User: A single aspartate is the only charged side chain in this site, which spans a strand and neighboring helices of a bacterial DUF4258 domain-containing protein.

The target is: MALVFSGHALKRMIIRNIDPQTVASIIAAGTCIAEYRDDKPFPSRLLSGWDGNRPIHVVAATDIENDLEYIITVYEPETGKWDESFTKRRTL

The starting nanobody is: EVQLVESGGGLVQPGGSLRLSCAASGRTDSITSMGWYRQAPGKGRELVAGIKRSSGDKGYADSVKGRFTISRDNAKNTLYLQMNSLRPEDTAVYYCAFFRSEIRRGFLIVTEYWGQGTLVTVSS

Predicted structure:
Amino acid sequence: MALVFSGHALKRMIIRNIDPQTVASIIAAGTCIAEYRDDKPFPSRLLSGWDGNRPIHVVAATDIENDLEYIITVYEPETGKWDESFTKRRTL
Amino acid sequence: EVQLVESGGGLVQPGGSLRLSCAASGRTDSITSMGWYRQAPGKGRELVAGIKRSSGDKGYADSVKGRFTISRDNAKNTLYLQMNSLRPEDTAVYYCAFFRSEIRRGFLIVTEYWGQGTLVTVSS
């Protein structure tokens, strides 16, 4: 299986010093916290994982036919918007 | 183009030890990181330990820190996991994974290579 990084995701990773291997590990072993089954051209999902003590969220679209994951965006979730596990949004 | 074969799994009593091996063959020159993952029945896959090729930096899941040690033999293209003080909750299929990073036509592509898995059972 291969991961293909968008230019947008790469820019965020460079700014935040997030290694591609960290993203790959989150794709392989992260927690799926949302699914967007109607997204085009491929269904996408939001995964949560960790870079040491730093929470990381990854949005990826899955091309099952070609065995590819397209990495759409990567970011550090804001502590004020998410619970301590970074898997549930806080209610305002 | 990279093939991974795990070995060293088996049945062991709690408190025992096992050493897992992952032999790599093929084109390993652009591998950027390696790791061990595990999956217990009915559960999701989890990272156990990883190592970055360039820095040698190692990372461990909290549940295995102080008990497991990841290591690499560059001459043999082999990744190891020394597992000590084993517990019943360590029971799982253990997979090694290698990751290649490359740029093609301006895109970063990360390719994952996985072994078949080796079963570790910790039971009295």

How do they meet?

Reply: The structures and binding outcomes here are all computed, not measured. Numbering is sequential along each chain, with no antibody scheme.

The binder's CDR3 runs alongside the target's first strand, with Leu108, Val110 and Glu112 making backbone hydrogen bonds to target Phe5, Leu3 and Met1, respectively. In CDR2, Lys52 forms a salt bridge with that aspartate, target Asp19. Along the adjoining target helix, binder Thr32 and Ser33 meet Gln21, binder Phe99 touches Ala24, and framework residues Tyr37 and Trp114 reach Ser25 and Ala28.

User: Estimate whether V110L with E112M improves, impairs, or maintains binding.

Reply: The pair likely improves it, and this candidate becomes the running best. Both CDR3 positions keep their backbone bonds. Leu110 trades target Phe5 for Pro20 and Ala24, while Met112 retains target Met1 and Leu3 and adds Ala24. More hydrocarbon and less charge plausibly suit this nonpolar surface, though neither substitution can be credited alone.

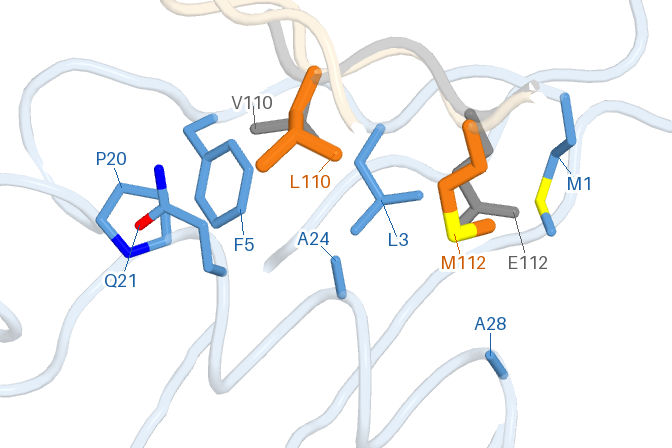
V110L and E112M, with old side chains in gray, new ones in orange, and target residues including Met1, Leu3, Pro20 and Ala24 in blue. These views use one predicted model apiece and draw its polar contacts as dashes; the description keeps to bonds found in a majority of the models.

User: Does S33I hurt binding?

Reply: Yes, it is predicted to hurt. In CDR1, Ser33 only grazes target Gln21, whereas isoleucine rests against it. A bulky hydrocarbon may be a poor neighbor for that polar amide, despite the closer contact.

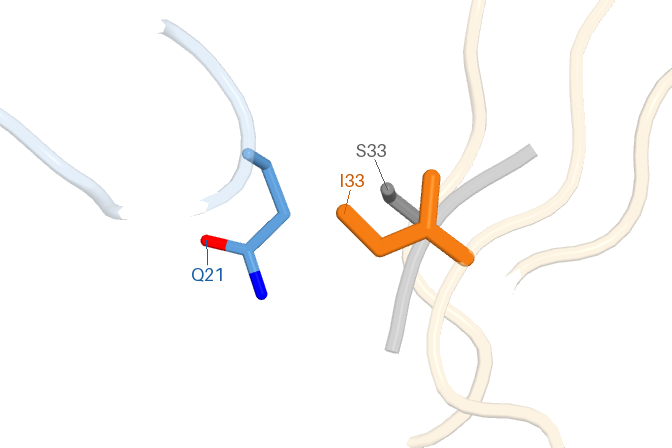
S33I beside target Gln21.

User: Is the candidate with S101H and L108A worse at binding than the running best?

Reply: Yes, far worse in the prediction. Binder Ser101 lightly brushes target Gln21, and Leu108 nestles among target Phe5, Leu10 and Pro20. The candidate cannot be placed reliably, so its new contacts are unknown. Alanine probably leaves that hydrophobic pocket underfilled, but the histidine could also contribute.

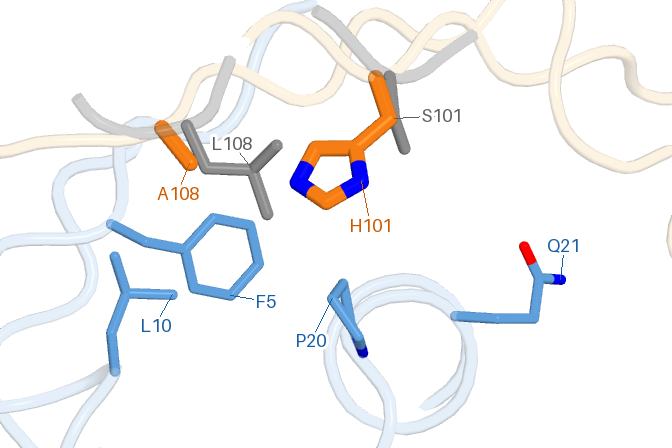
S101H and L108A with target Phe5, Leu10, Pro20 and Gln21.

User: Do F107D and L110Y make the association less stable?

Reply: Yes, the modelled association becomes less stable. In CDR3, Phe107 lies against target Val4 and Ser6, and aspartate keeps only Ser6. Tyr110 retains leucine's contacts and adds target Phe5 and Gln21. Either uncovering the valine or crowding in a ring could be responsible.

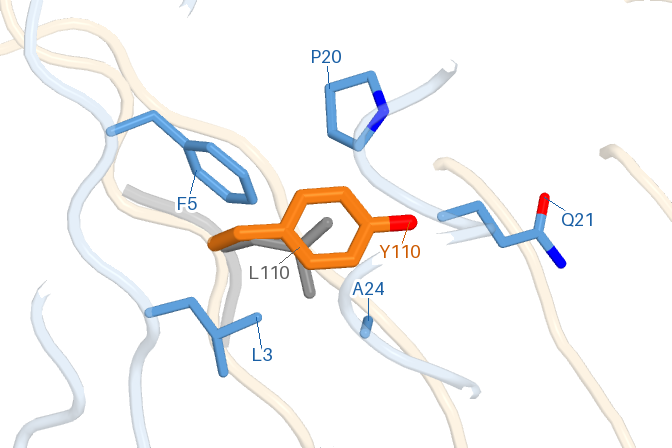
L110Y among target Leu3, Phe5, Pro20, Gln21 and Ala24.

User: Would M112I improve, impair, or maintain binding?

Reply: It likely impairs binding. Isoleucine keeps the backbone bond to target Met1 and still touches Leu3, but loses methionine's packing with Met1 and Ala24. Binder Leu110 picks up target Gln21. The shorter, branched side chain seems less able to span strand and helix.

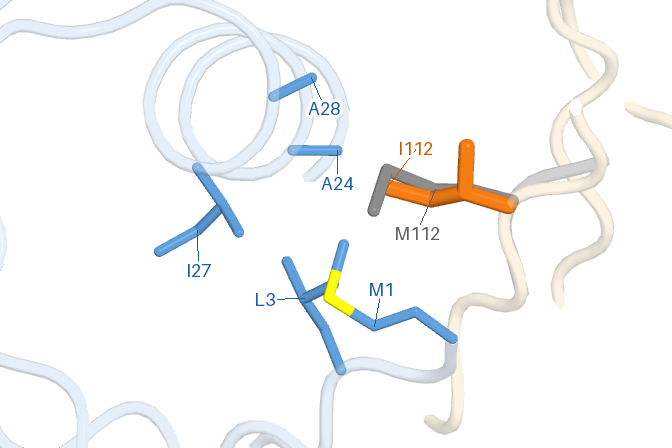
M112I with target Met1, Leu3, Ala24, Ile27 and Ala28.

User: Does S30G hurt binding?

Reply: No, it is predicted to help, and Gly30 joins the running best. Neither serine nor glycine at this CDR1 position touches the target consistently, so the contacts do not explain the gain. Glycine might let the loop adopt a more favorable shape.

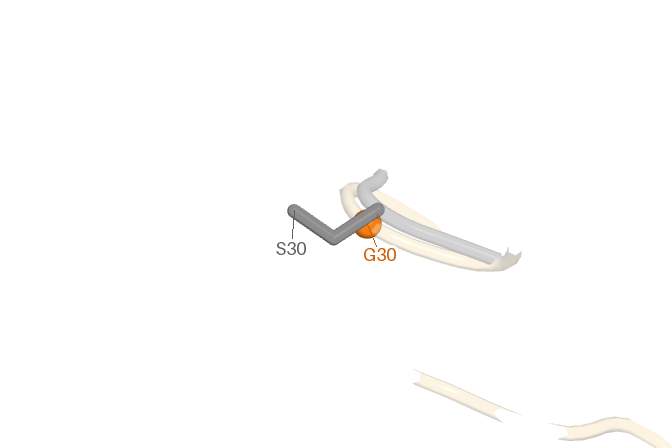
S30G, with no target residue near enough to draw.

User: Is the L108F candidate worse at binding than the running best?

Reply: Yes, its predicted binding is worse. Phenylalanine keeps the backbone bond and the same target partners, Phe5, Leu10 and Pro20, but neighboring binder Ile109 loses touch with target Val4. The larger ring may nudge the paired strands out of their preferred fit.

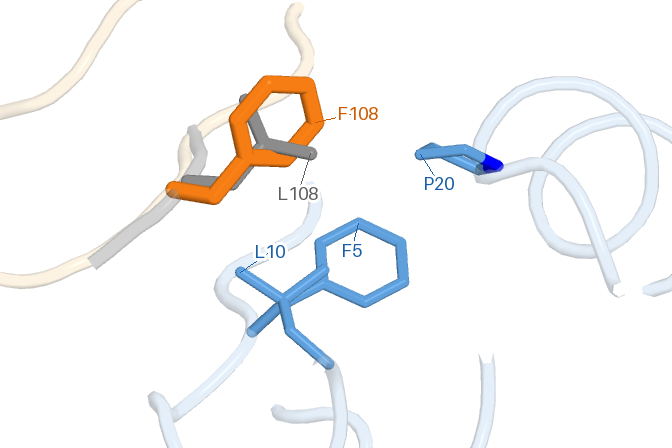
L108F beside target Phe5, Leu10 and Pro20.

User: Does S33G make the association less stable?

Reply: No, computed stability is about the same, and the running best keeps Ser33. That serine now rests against target Gln21. Glycine hardly reaches it, and binder Thr32 loses its hydrogen bond to the same glutamine. New packing by binder Tyr37 on target Ser25, and by binder Lys52 on target Asp19, may compensate.

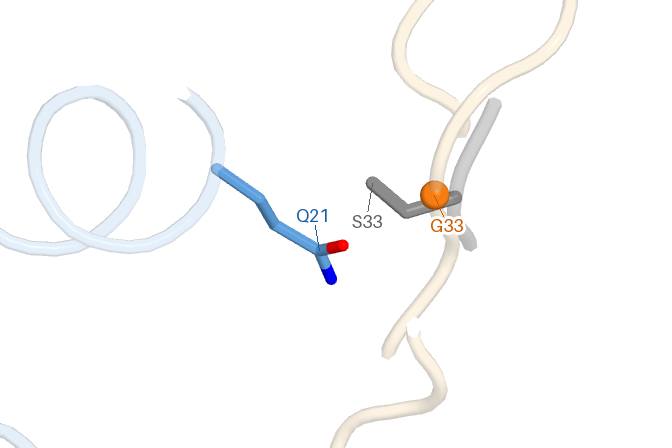
S33G next to target Gln21.

User: Estimate whether S101I improves, impairs, or maintains binding.

Reply: It likely improves binding, and Ile101 is carried forward. At this CDR3 position, serine only skims target Gln21, while isoleucine settles against target Pro20. Covering the nonpolar proline ring plausibly outweighs a lost contact between binder Ile109 and target Val4.

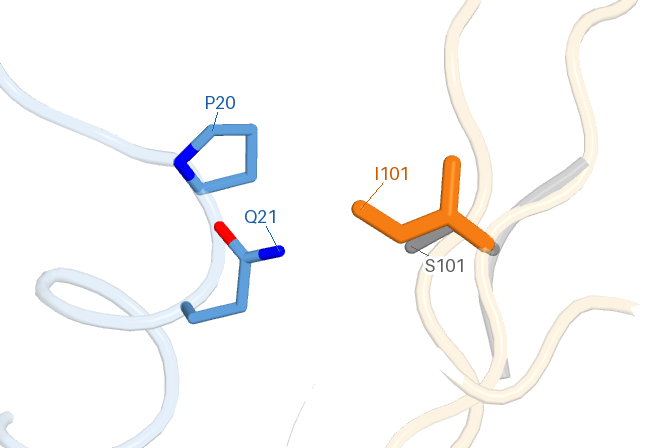
S101I with target Pro20 and Gln21.

User: Does M112L hurt binding?

Reply: Yes, predicted binding suffers greatly. In the running best, Met112 touches target Met1, Leu3, Ala24, Ile27 and Ala28. Leucine keeps only the backbone bond and packing with Met1, and framework Arg45 loses its hydrogen bond to the backbone of target Ala28. Both side chains are hydrophobic and similar in size, so methionine's flexible, unbranched shape appears to matter.

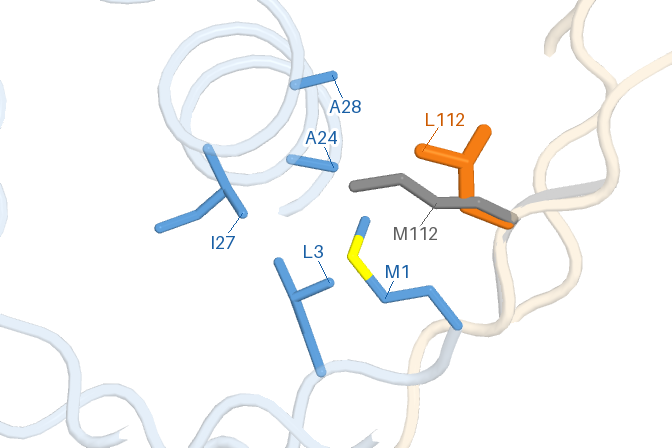
M112L among target Met1, Leu3, Ala24, Ile27 and Ala28.

User: Is the L110I candidate worse at binding than the running best?

Reply: Yes, it is predicted to be far worse. Isoleucine preserves the backbone bond to target Leu3 and the contacts with Pro20 and Ala24, and adds Phe5. Elsewhere, binder Tyr37 gains target Ala28, but binder Ile101 comes away from Pro20. Branching next to the backbone may disturb the shared packing around the proline, though the contacts hardly explain so large a drop.

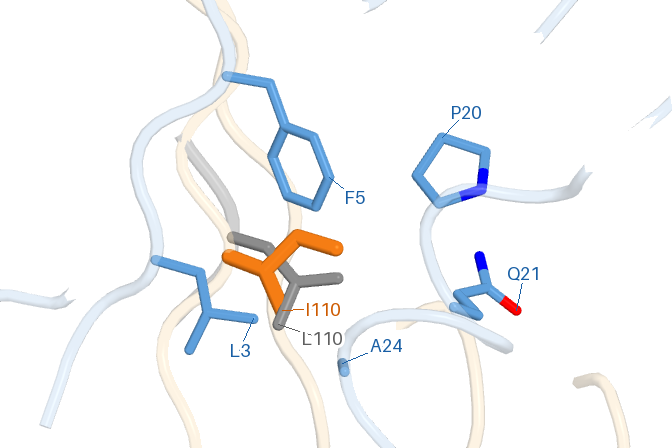
L110I with target Leu3, Phe5, Pro20 and Ala24.

User: Does F99D make the association less stable?

Reply: Yes, it is expected to be less stable. The CDR3 ring of Phe99 lies over target Gln21 and Ala24, which aspartate scarcely reaches. Binder Tyr37 gains contact with target Ala28 but loses its hydrogen bond to Ser25. A short, charged group probably covers this helix face poorly.

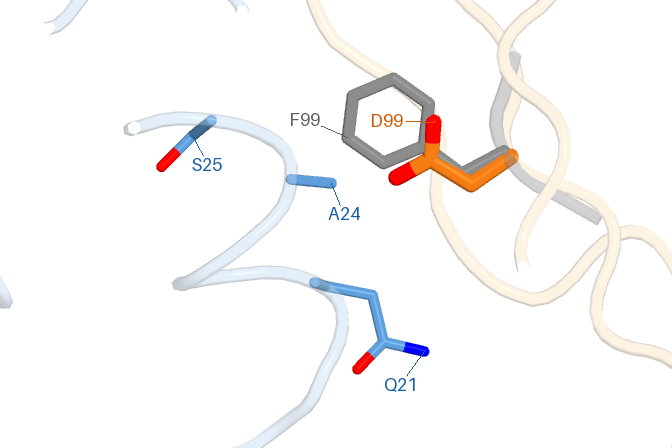
F99D beside target Gln21, Ala24 and Ser25.

User: Should K52A improve, impair, or maintain binding?

Reply: It likely impairs binding severely. Alanine gives up the salt bridge to target Asp19 and makes no lasting contact in its place. The hydrogen bond from binder Arg45 to target Ala28 also disappears. This suggests that the charge pair is an important anchor.

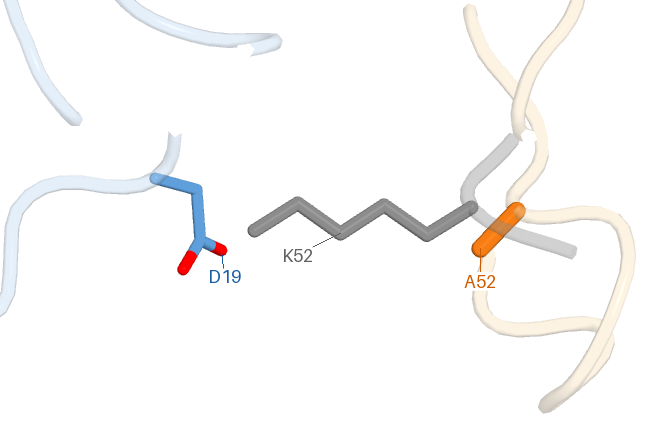
K52A near target Asp19.

User: Does K52T hurt binding?

Reply: Yes, it hurts predicted binding. Threonine also forfeits the salt bridge without finding a steady partner, and binder Ser33 slips off target Gln21. A short, neutral hydroxyl side chain apparently cannot replace lysine's reach and charge, although the penalty is smaller than with alanine.

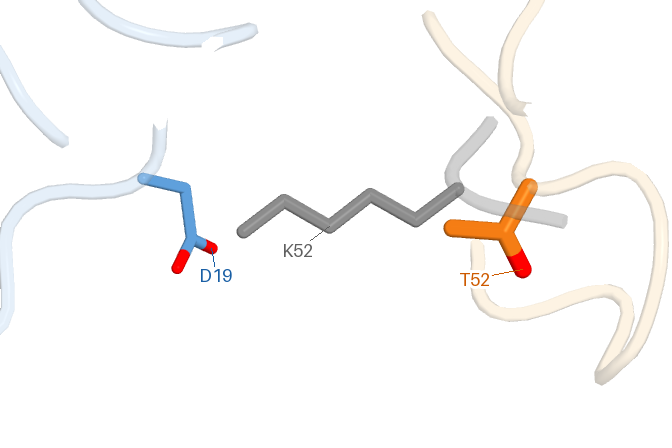
K52T near target Asp19.

User: Is the M112F candidate worse at binding than the running best?

Reply: Yes, far worse as modelled. Phenylalanine keeps the backbone bond and touches target Met1, Ala24 and Ala28, but loses Leu3 and Ile27. Binder Arg45 gains a contact with target Ala29. A rigid ring probably cannot thread between strand and helix as methionine does.

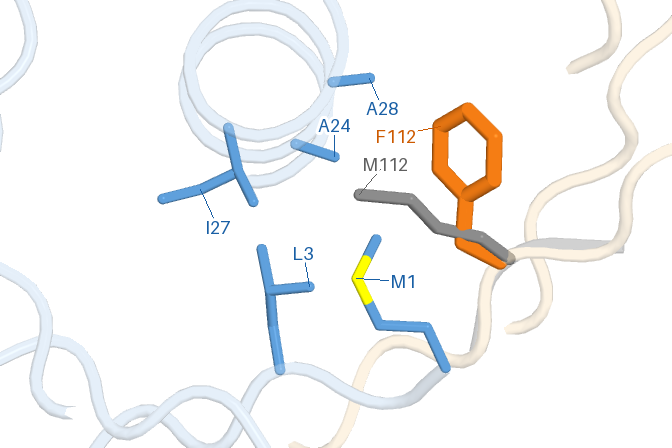
M112F with target Met1, Leu3, Ala24, Ile27 and Ala28.

User: Does L108N make the association less stable?

Reply: Yes, computed stability falls sharply. The backbone bond to target Phe5 survives, but the side chain loses Phe5 and Pro20 and touches only Leu10. Binder Arg45 also loses its bond to target Ala28. Asparagine resembles leucine in outline, which suggests that its polarity is what this pocket tolerates poorly.

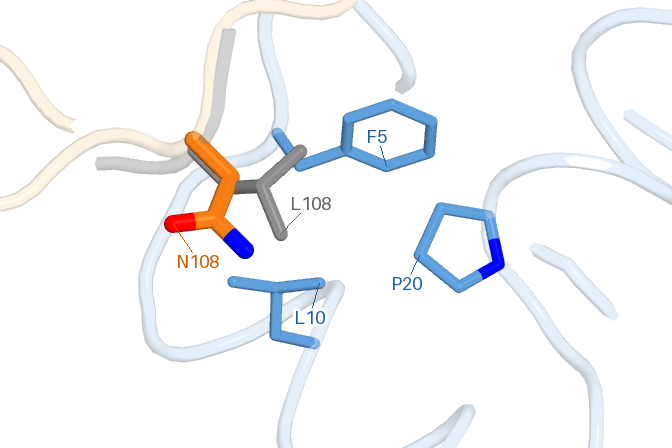
L108N among target Phe5, Leu10 and Pro20.

User: Estimate whether L108R improves, impairs, or maintains binding.

Reply: It likely impairs binding. Arginine keeps the backbone bond and contacts with target Phe5 and Leu10, but loses Pro20. Binder Leu110 gains target Phe5, while the backbone bond between binder Gly106 and target Gly7 breaks. Arginine's hydrocarbon stem may partly stand in for leucine, which would explain a milder loss than with asparagine.

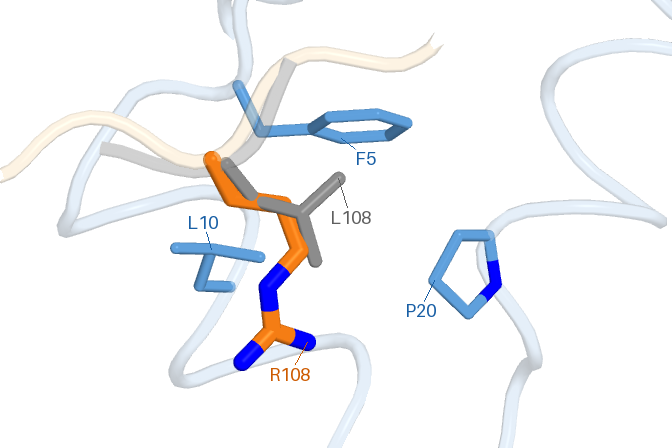
L108R with target Phe5, Leu10 and Pro20.

User: Does F99I hurt binding?

Reply: Yes, binding is expected to weaken. Isoleucine holds target Gln21 but loses Ala24. Binder Tyr37 swaps its hydrogen bond to target Ser25 for packing with Ser25 and Ala28, and binder Leu110 gains target Phe5. Meanwhile, binder Ser33 and Met112 lose target Gln21 and Leu3, respectively. Taken with F99D, this suggests that the ring's breadth matters, beyond its being nonpolar.

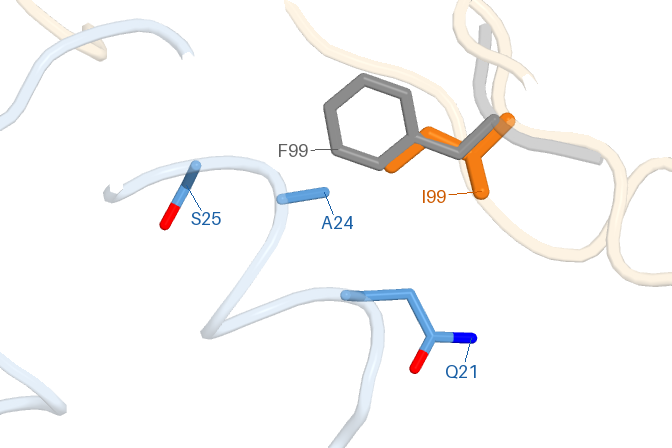
F99I beside target Gln21, Ala24 and Ser25.

User: Is the L110R candidate worse at binding than the running best?

Reply: Yes, it is predicted to be far worse. Leu110 bonds to the backbone of target Leu3 and leans against Pro20 and Ala24. With arginine, no dependable arrangement of the complex emerges, so there are no new contacts to read. A long, charged side chain is probably hard to bury in this nonpolar space.

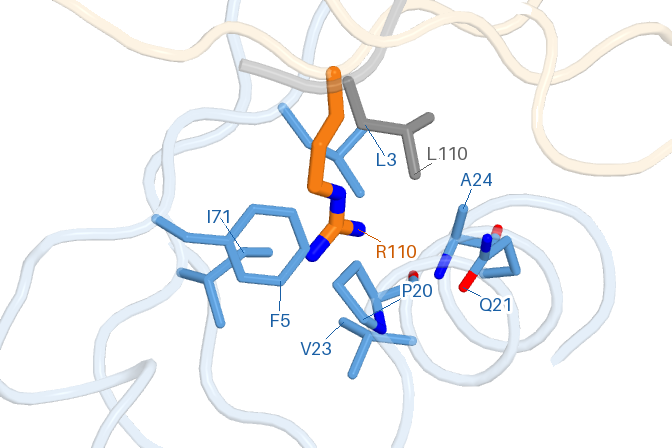
L110R laid onto the earlier design's pose, with target Leu3, Phe5, Pro20, Val23, Ala24 and Ile71.

User: Which design is best overall?

Reply: The one carrying S30G, S101I, V110L and E112M. It is predicted to bind far better than the start, and its interface is modelled with confidence.

Its sequence is: EVQLVESGGGLVQPGGSLRLSCAASGRTDGITSMGWYRQAPGKGRELVAGIKRSSGDKGYADSVKGRFTISRDNAKNTLYLQMNSLRPEDTAVYYCAFFRIEIRRGFLILTMYWGQGTLVTVSS

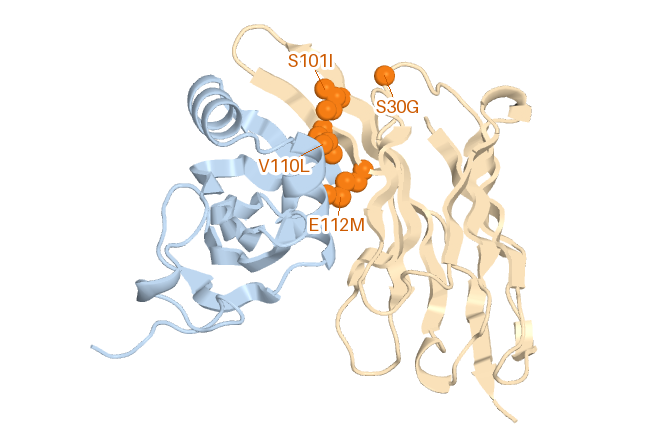
The final complex, with the target pale blue, the binder pale orange, and side chains that differ from the start as orange spheres.

User: What does this target want from a binder?

Reply: The predictions favor a CDR3 that pairs its backbone with the target's, through binder Gly106, Leu108, Leu110 and Met112, while filling the nonpolar space between strand and helices. Backbone bonds persist in many poorer candidates, so side-chain fit appears decisive. Leucine at 108 suits target Phe5, Leu10 and Pro20, leucine at 110 suits target Pro20 and Ala24, and flexible methionine at 112 reaches from target Met1 and Leu3 across to Ile27 and Ala28.

Around that core, they favor nonpolar Ile101 against target Pro20, aromatic Phe99 over target Gln21 and Ala24, and positively charged Lys52 opposite target Asp19. Binder Thr32, Tyr37 and Arg45 add hydrogen bonds along the helix. In CDR1, position 33 does best kept small, and glycine is favored at 30 for reasons the contacts leave open.

The predictions argue against removing the salt bridge, replacing the ring at 99 with something smaller, or putting polar or charged groups into the core. Even conservative swaps at 108, 110 and 112 cost predicted binding, so a side chain there appears to need a matching length and branching as well as a hydrophobic character.